The target is an ABM domain-containing protein from Nitrososphaerota.

Target sequence: MNPDQLQWIVEFSIKRGKQAEFERLAKEISDIVRRSEPGARKYEWFLNKKENRCVVIESYDSSITGISHVNGEAIKRVFPEILKIAKITRFEVCGNPSQELVNQLADVDAIVYQFIGGFSR

Starting binder: SPAEKAAAIEELLRKREEYRERRRRRRARRRRRGGGADDESEEEEEAEDRNAAMLNRIALAAVLSS

Backbone model:
């Protein structure tokens, strides 16, 4: 296991009637991340249609690549459109993020969960 | 223009401080109550402010890199 690796959990509540547009935007932002952010090792969006909620599971090689993501093209181009039709209801960072990353995510009330055990293949 | 860029940065920094102050006030209220959000309106305010703070952050980063 890479001790610098981070995993993020982000949850959205989607505005009524906006599921189809949200799904389209989620695919668009994911395509940009896939093409432009090799340090993003996981970037997956999961929709609960009944509850109008979406969970995003993300993994980054390090705090450097996490910082690059939050300041990158995908976030700048698409995330504002997502935030017009959805609200962030959870933002959790698992691992050992750098103080700089914590500071950059403080304004969205990111909660840090430290690693205490386990593995990934 | 340089003047327009400077004015935009100044306004975005002012808004960032505003959202930080609102967050501090909510956290102080929560500590007096013994933790946790109390009702739907406080949770809604929190979610709206989080979205606004994120948008502000994105805009500031874009202006600084231009």
């Amino acid at each position: 296991m890479n001790p610098d690796q981070l995993q993020w959990i982000v949850e959205f509540s989607i505005k009524r009637g906006k599921q189809a547009e949200f799904e389209r935007l989620a695919k668009e932002i994911s395509d940009i991340v896939r093409r432009s952010e090799p340090g993003a090792r996981k970037y997956e969006w999961f929709l609960n249609k009944k509850e109008n909620r979406c969970v995003v599971i993300e993994s980054y090689d390090s705090s450097i690549t996490g910082i690059s993501h939050v300041n990158g093209e995908a976030i700048k181009r698409v995330f504002p459109e997502i935030l017009k039709i959805a609200k962030i209801t959870r933002f959790e960072v698992c691992g050992n993020p750098s103080q700089e990353l914590v500071n950059q995510l403080a304004d969205v009330d990111a909660i840090v969960y430290q690693f205490i055990g386990g593995f990934s293949r | 223009s340089p003047a327009e860029k400077a004015a935009a940065i100044e306004e975005l920094l002012r808004k960032r401080e505003e959202y930080r102050e609102r967050r501090r006030r909510r956290r102080a209220r929560r500590r007096r109550r013994g933790g946790g959000a109390d009702d739907e309106s406080e949770e809604e305010e929190e979610a709206e402010d989080r979205n606004a703070a994120m948008l502000n952050r994105i805009a500031l980063a874009a202006v600084l890199s231009s």

Every structure here is predicted, and every verdict on binding is computed from those models rather than measured.

Would R16->W + R50->E + A53->Q + L55->F make the starting binder better?

Result: Probably not; it looks far worse. In the parent, R50 hydrogen-bonds to the backbone of target I88 and V108, L55 rests against target P80 and L83, and A53 and, marginally, R16 touch target D107. The mutant cannot be placed reliably on the target. Reversing the charge at 50 is a plausible cause, but the four changes cannot be separated.

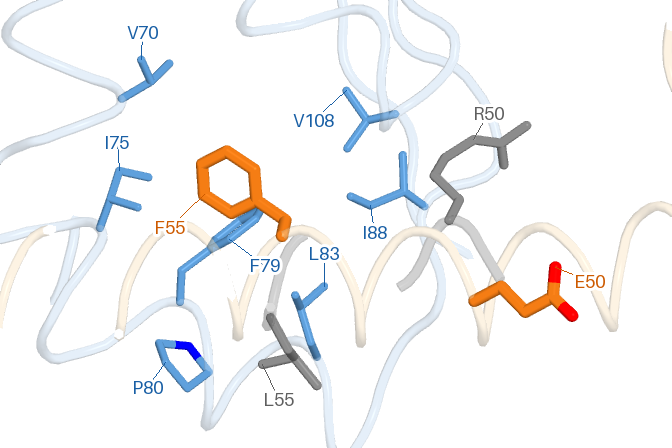
R50->E and L55->F laid onto the parent's pose, with old side chains gray, new ones orange, and target residues including P80, L83, I88 and V108 blue. Each close-up shows one of several predicted models, with close polar atoms joined by dashes; the discussion ignores those that don't recur across predictions.

Does R57->Y help or hurt predicted binding?

Result: Neither, so the parent stays. On the binder's second helix, tyrosine gives up arginine's hydrogen bonds to the backbone of target V70 and Q104, but lies against both residues and still bonds to target N71 and Q104. A positive charge seems dispensable here.

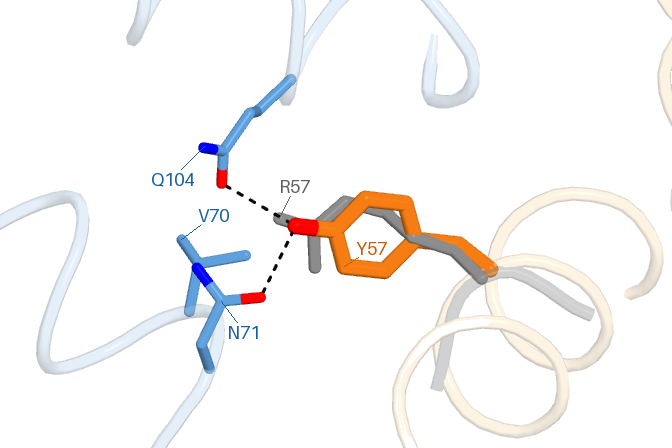
R57->Y beside target V70, N71 and Q104.

Is the R20->E mutant predicted to bind more strongly than the parent?

Result: No, about equally. This first-helix position loses its salt bridge to target D107, while binder R50 picks one up with target D109, which may compensate.

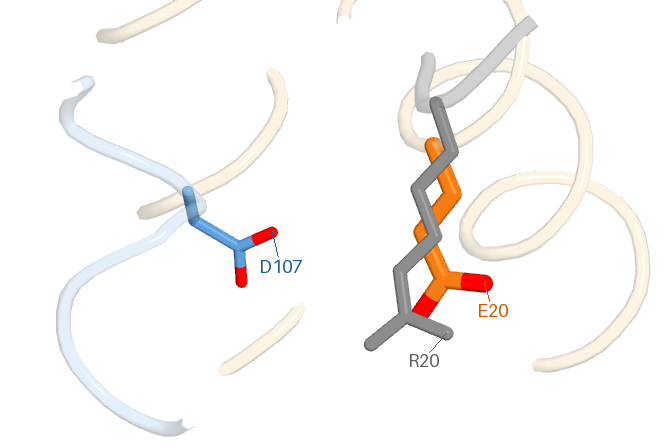
R20->E with target D107.

Before R50->F goes on an order sheet, is it expected to hurt binding?

Result: Yes, predicted binding suffers. Phenylalanine touches target I88, F91, V108 and D109, but its ring cannot replace arginine's hydrogen bonds to the backbone of I88 and V108. Those bonds appear to be worth more than the added nonpolar contact.

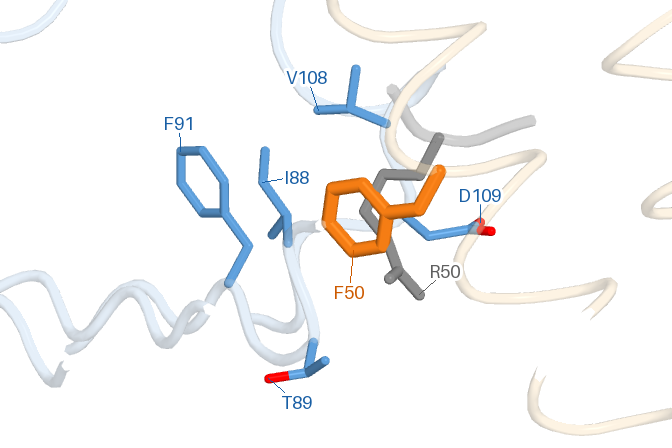
R50->F among target I88, F91, V108 and D109.

Does A47->Y + A62->K outperform the parent in modelled binding?

Result: Yes, and it becomes the new parent. Y47 keeps alanine's contact with target K87 and extends to T89. Where A62 had no lasting partner, K62 lies against target K76 and hydrogen-bonds to its backbone. Binder S65 also bonds to K76, and R50 gains a salt bridge to target D109, though E48 loses one to K87. Longer side chains probably reach surface that alanine could not, but neither change can claim the gain alone.

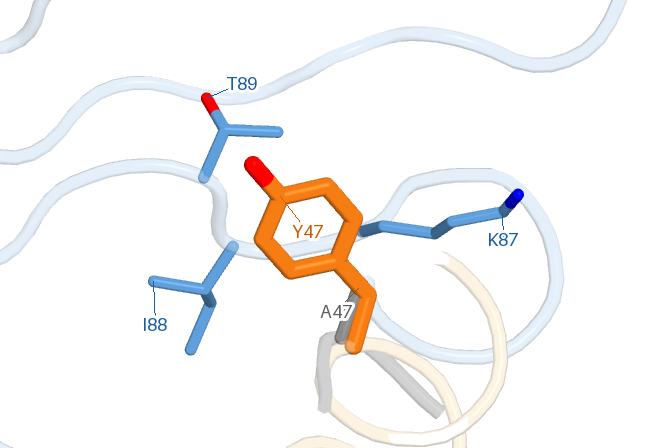
A47->Y beside target K87, I88 and T89.

Would K62->D improve the binder?

Result: Probably not; it looks unchanged, and K62 stays. Aspartate loses the backbone hydrogen bond and only grazes target K76. Either lysine's contacts matter little, or a negative charge near the target's lysine makes up for them.

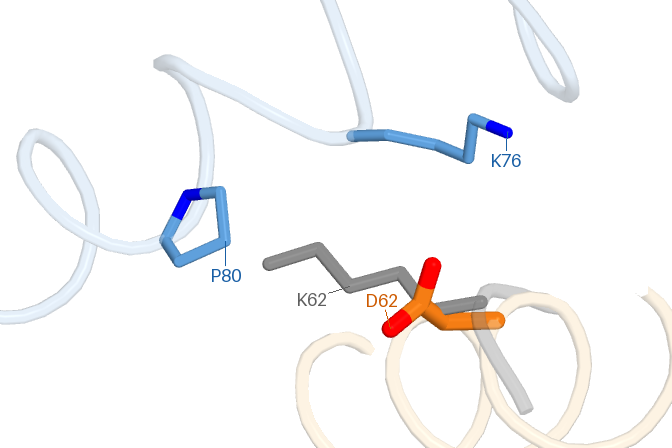
K62->D with target K76 and P80.

Is R23->Q + M54->L + L55->Y + K62->A predicted to help or hurt binding?

Result: It hurts badly in the prediction. The parent's R23 forms salt bridges with target D107 and D109, M54 and L55 together cover the nonpolar target residues F79, P80, L83 and V108, and K62 meets target K76. The mutant has no dependable bound arrangement, so its contacts cannot tell us which disturbance matters most.

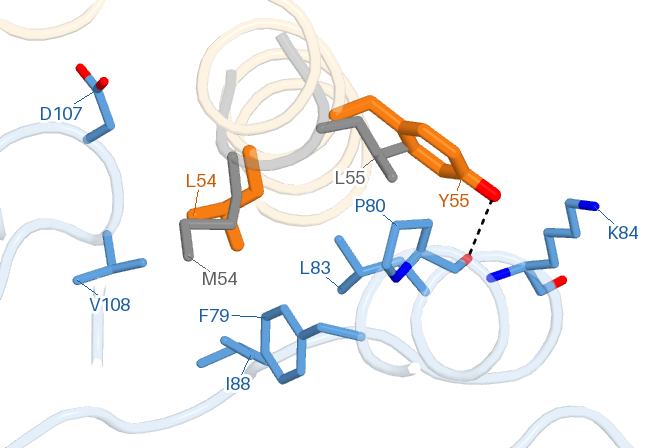
M54->L and L55->Y with target F79, P80, L83 and V108.

Is L13->E + R30->I + R57->M + A61->S a stronger predicted binder than the parent?

Result: Yes, stronger, and all four changes carry forward. M57 trades arginine's hydrogen bonds for nonpolar contact with target V70 and V108, while S61 takes over hydrogen bonding to target N71. Binder M54 also reaches target F91, and R23 bonds to the backbone of target D107, although R50 loses its salt bridge. Positions 13 and 30 have no consistent target contact before or after, so 57 and 61 are the likelier contributors, though neither is isolated.

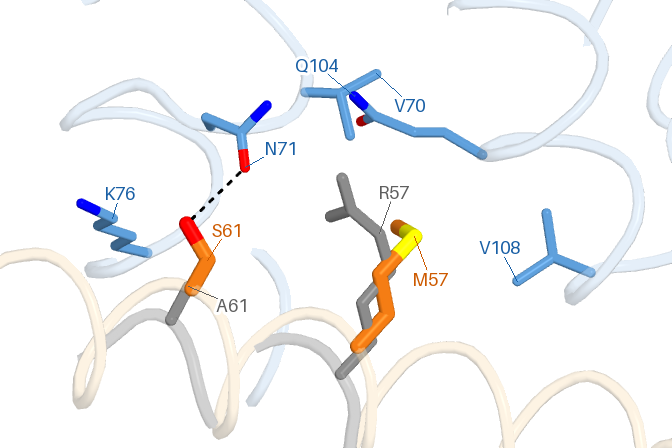
R57->M and A61->S with target V70, N71, K76, Q104 and V108.

Before ordering R23->K + R27->E + R32->A + S61->N, should we expect it to hurt binding?

Result: Yes, modelled binding weakens. E27 loses arginine's salt bridge to target D109, and K23 keeps its own but drops a bond to the backbone of target D107. N61 still bonds to target N71, and position 32 stays off the interface. Putting a negative charge near the acidic D109 may be part of the cost.

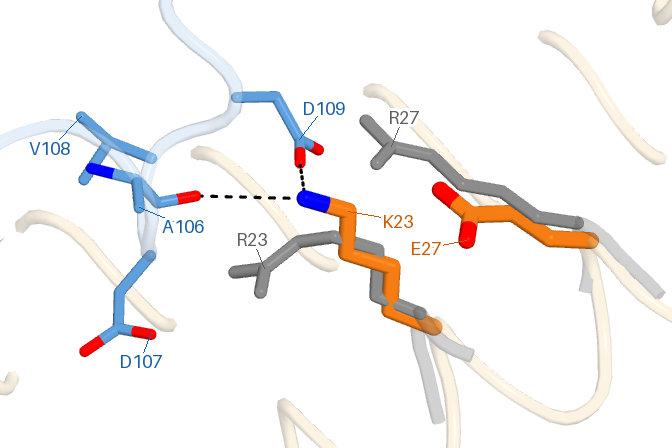
R23->K and R27->E with target A106, D107, V108 and D109.

Does R50->W + S61->E beat the parent at predicted binding?

Result: No, it underperforms by a wide margin. The changes replace R50, which bonds to the target's backbone, and S61, which bonds to target N71, and no trustworthy complex emerges. The outcome fits the earlier trouble with a ring at 50, though glutamate at 61 could contribute too.

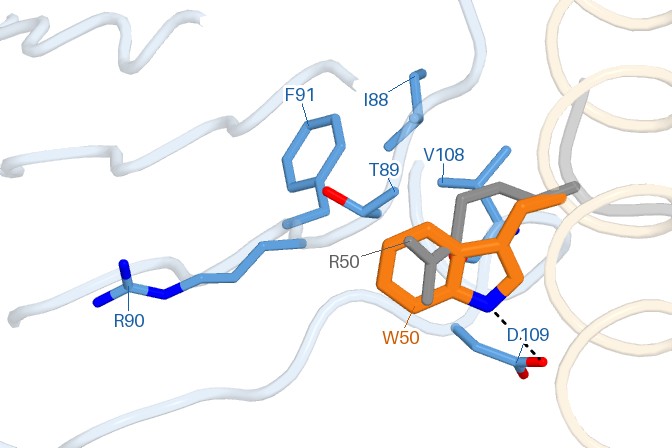
R50->W with target I88, F91, V108 and D109.

Would L55->Y + K62->W make a better binder?

Result: Probably not; it looks worse. Y55 keeps leucine's contacts with target P80 and L83 and adds a bond to the P80 backbone, while W62 engages target K76 much as lysine does. Elsewhere, target D107 loses a backbone bond from binder R23 and gains a salt bridge from R16. These contacts do not readily explain the decline.

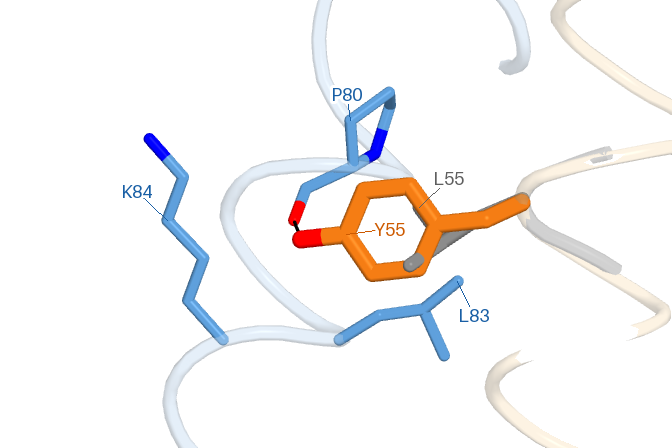
L55->Y beside target P80, L83 and K84.

Does R16->K + R26->G help or hurt binding in the model?

Result: It hurts, and greatly. K16 adds a salt bridge to target D107, and G26 gives up only a faint contact with target D109, but binder R23 loses its bonds to the backbone of target A106 and D107. Glycine is a poor helix former and may loosen the first helix, though this pair does not prove it.

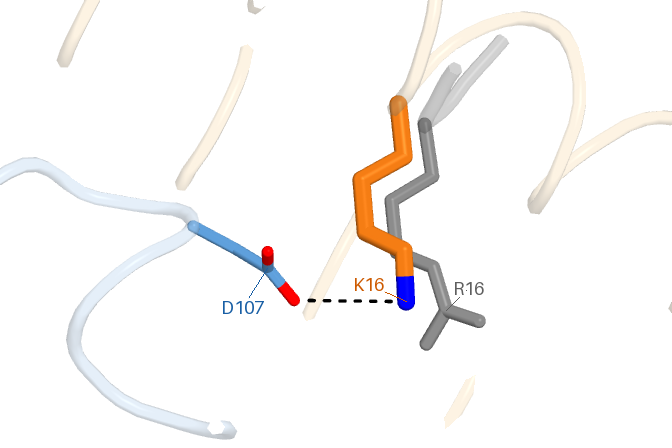
R16->K beside target D107.

Is A53->I expected to bind more strongly than the parent?

Result: No, more weakly. Alanine just brushes target D107 and V108, whereas isoleucine presses against D107. Meanwhile, binder R16, R23 and M54 lose contacts with target D107, A106 and L83, respectively. The branched side chain may crowd its neighbors out of position.

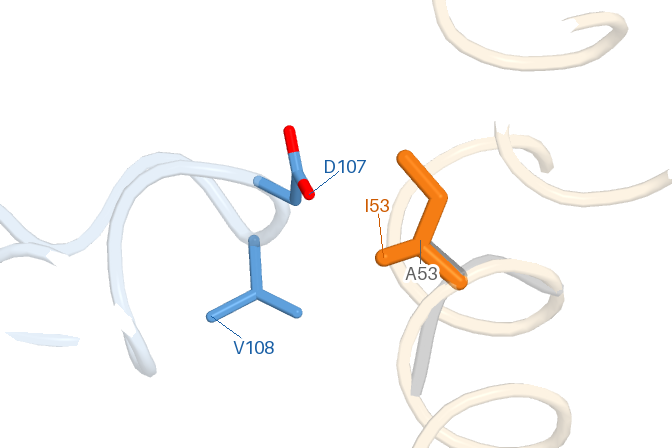
A53->I beside target D107 and V108.

Before E44->L + Y47->H + R50->P + M57->Q is ordered, do the predictions say it hurts binding?

Result: Yes, severely. L44 loses the salt bridge to target K87, and H47 lets go of target K87 and T89. P50 touches target V108 without arginine's hydrogen bonds, and Q57 exchanges nonpolar contacts for a glancing approach to target N71 and Q104. Proline may also distort the second helix, but the blame cannot be assigned to one change.

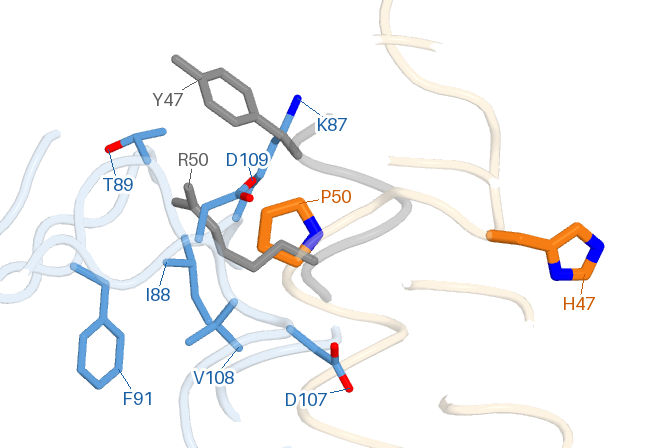
R50->P and Y47->H with target K87, I88, T89 and V108.

Does R32->A outperform the parent in computed binding?

Result: No, they perform alike, and the parent stays. Neither side chain holds a contact with the target, so this position probably contributes little.

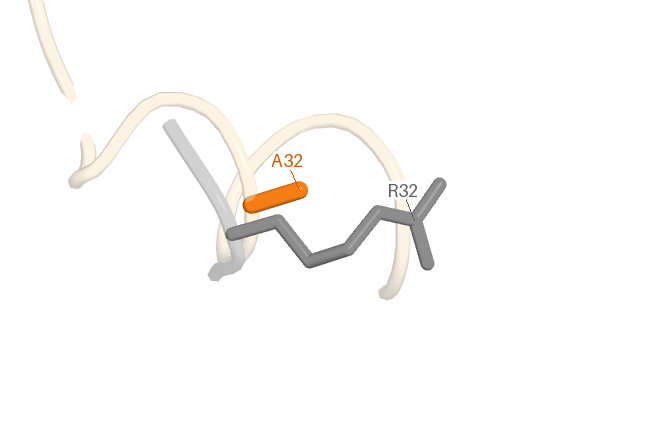
R32->A, with no target residue near enough to draw.

Would R23->K make the binder better?

Result: Probably not; it looks unchanged, and R23 stays. Lysine loses the backbone bonds to target A106 and D107 but keeps the salt bridge to D109, suggesting that charge is enough here. With R23->K and R32->A each neutral alone, suspicion for their earlier joint mutant falls on R27->E, S61->N or the combination.

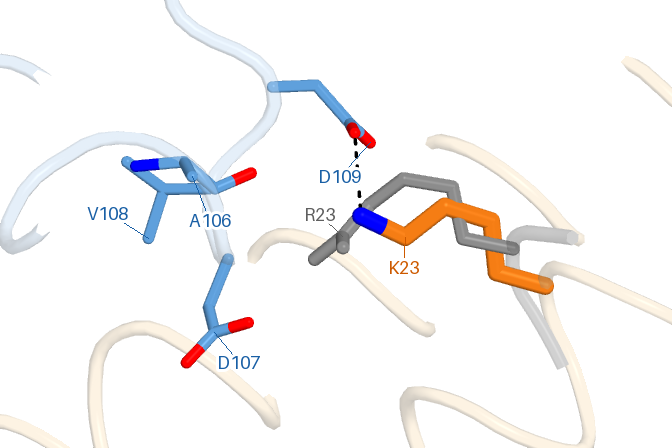
R23->K with target A106, D107, V108 and D109.

Does E46->Q help or hurt predicted binding?

Result: It helps, and the change is kept. The parent's E46 puts a negative charge close to the equally negative target D109. Glutamine is similar in size but neutral, and only skims D109, so the gain most likely comes from relieving repulsion.

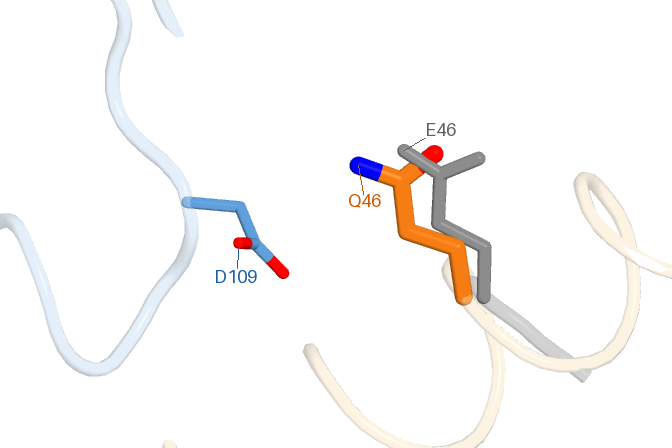
E46->Q beside target D109.

The best design overall carries L13->E + R30->I + E46->Q + A47->Y + R57->M + A61->S + A62->K. It is predicted to bind far better than the starting binder, with a confidently modelled interface.

Final binder: SPAEKAAAIEELERKREEYRERRRRRRARIRRRGGGADDESEEEEQYEDRNAAMLNMIALSKVLSS

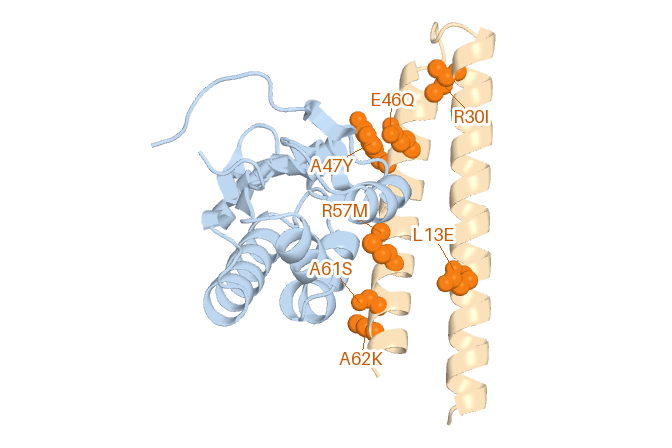
The final complex, with the target pale blue, the binder pale orange, and side chains that differ from the start as orange spheres.

For this target, the predictions favor a helix with a nonpolar center: binder M54, L55 and I58 cover target I75, F79, P80, L83, F91 and V108. Beside them, binder R50 and N51 supply hydrogen bonds to the target's backbone around I88. At one end, binder E44 and Y47 meet target K87; at the other, polar S61, K62 and S65 meet target N71 and K76. Positions 57 and 62 tolerate quite different side chains.

Around the target's acidic D107 and D109, the models favor positive residues on the binder's first helix, with arginine or lysine at 23, along with a neutral residue at 46 and a small one at 53. They argue against replacing R50, adding bulk at 53 or leaving an acid at 46. Aromatic rings at 55, glycine at 26 and glutamate at 27 also look risky, though each appears only alongside other changes.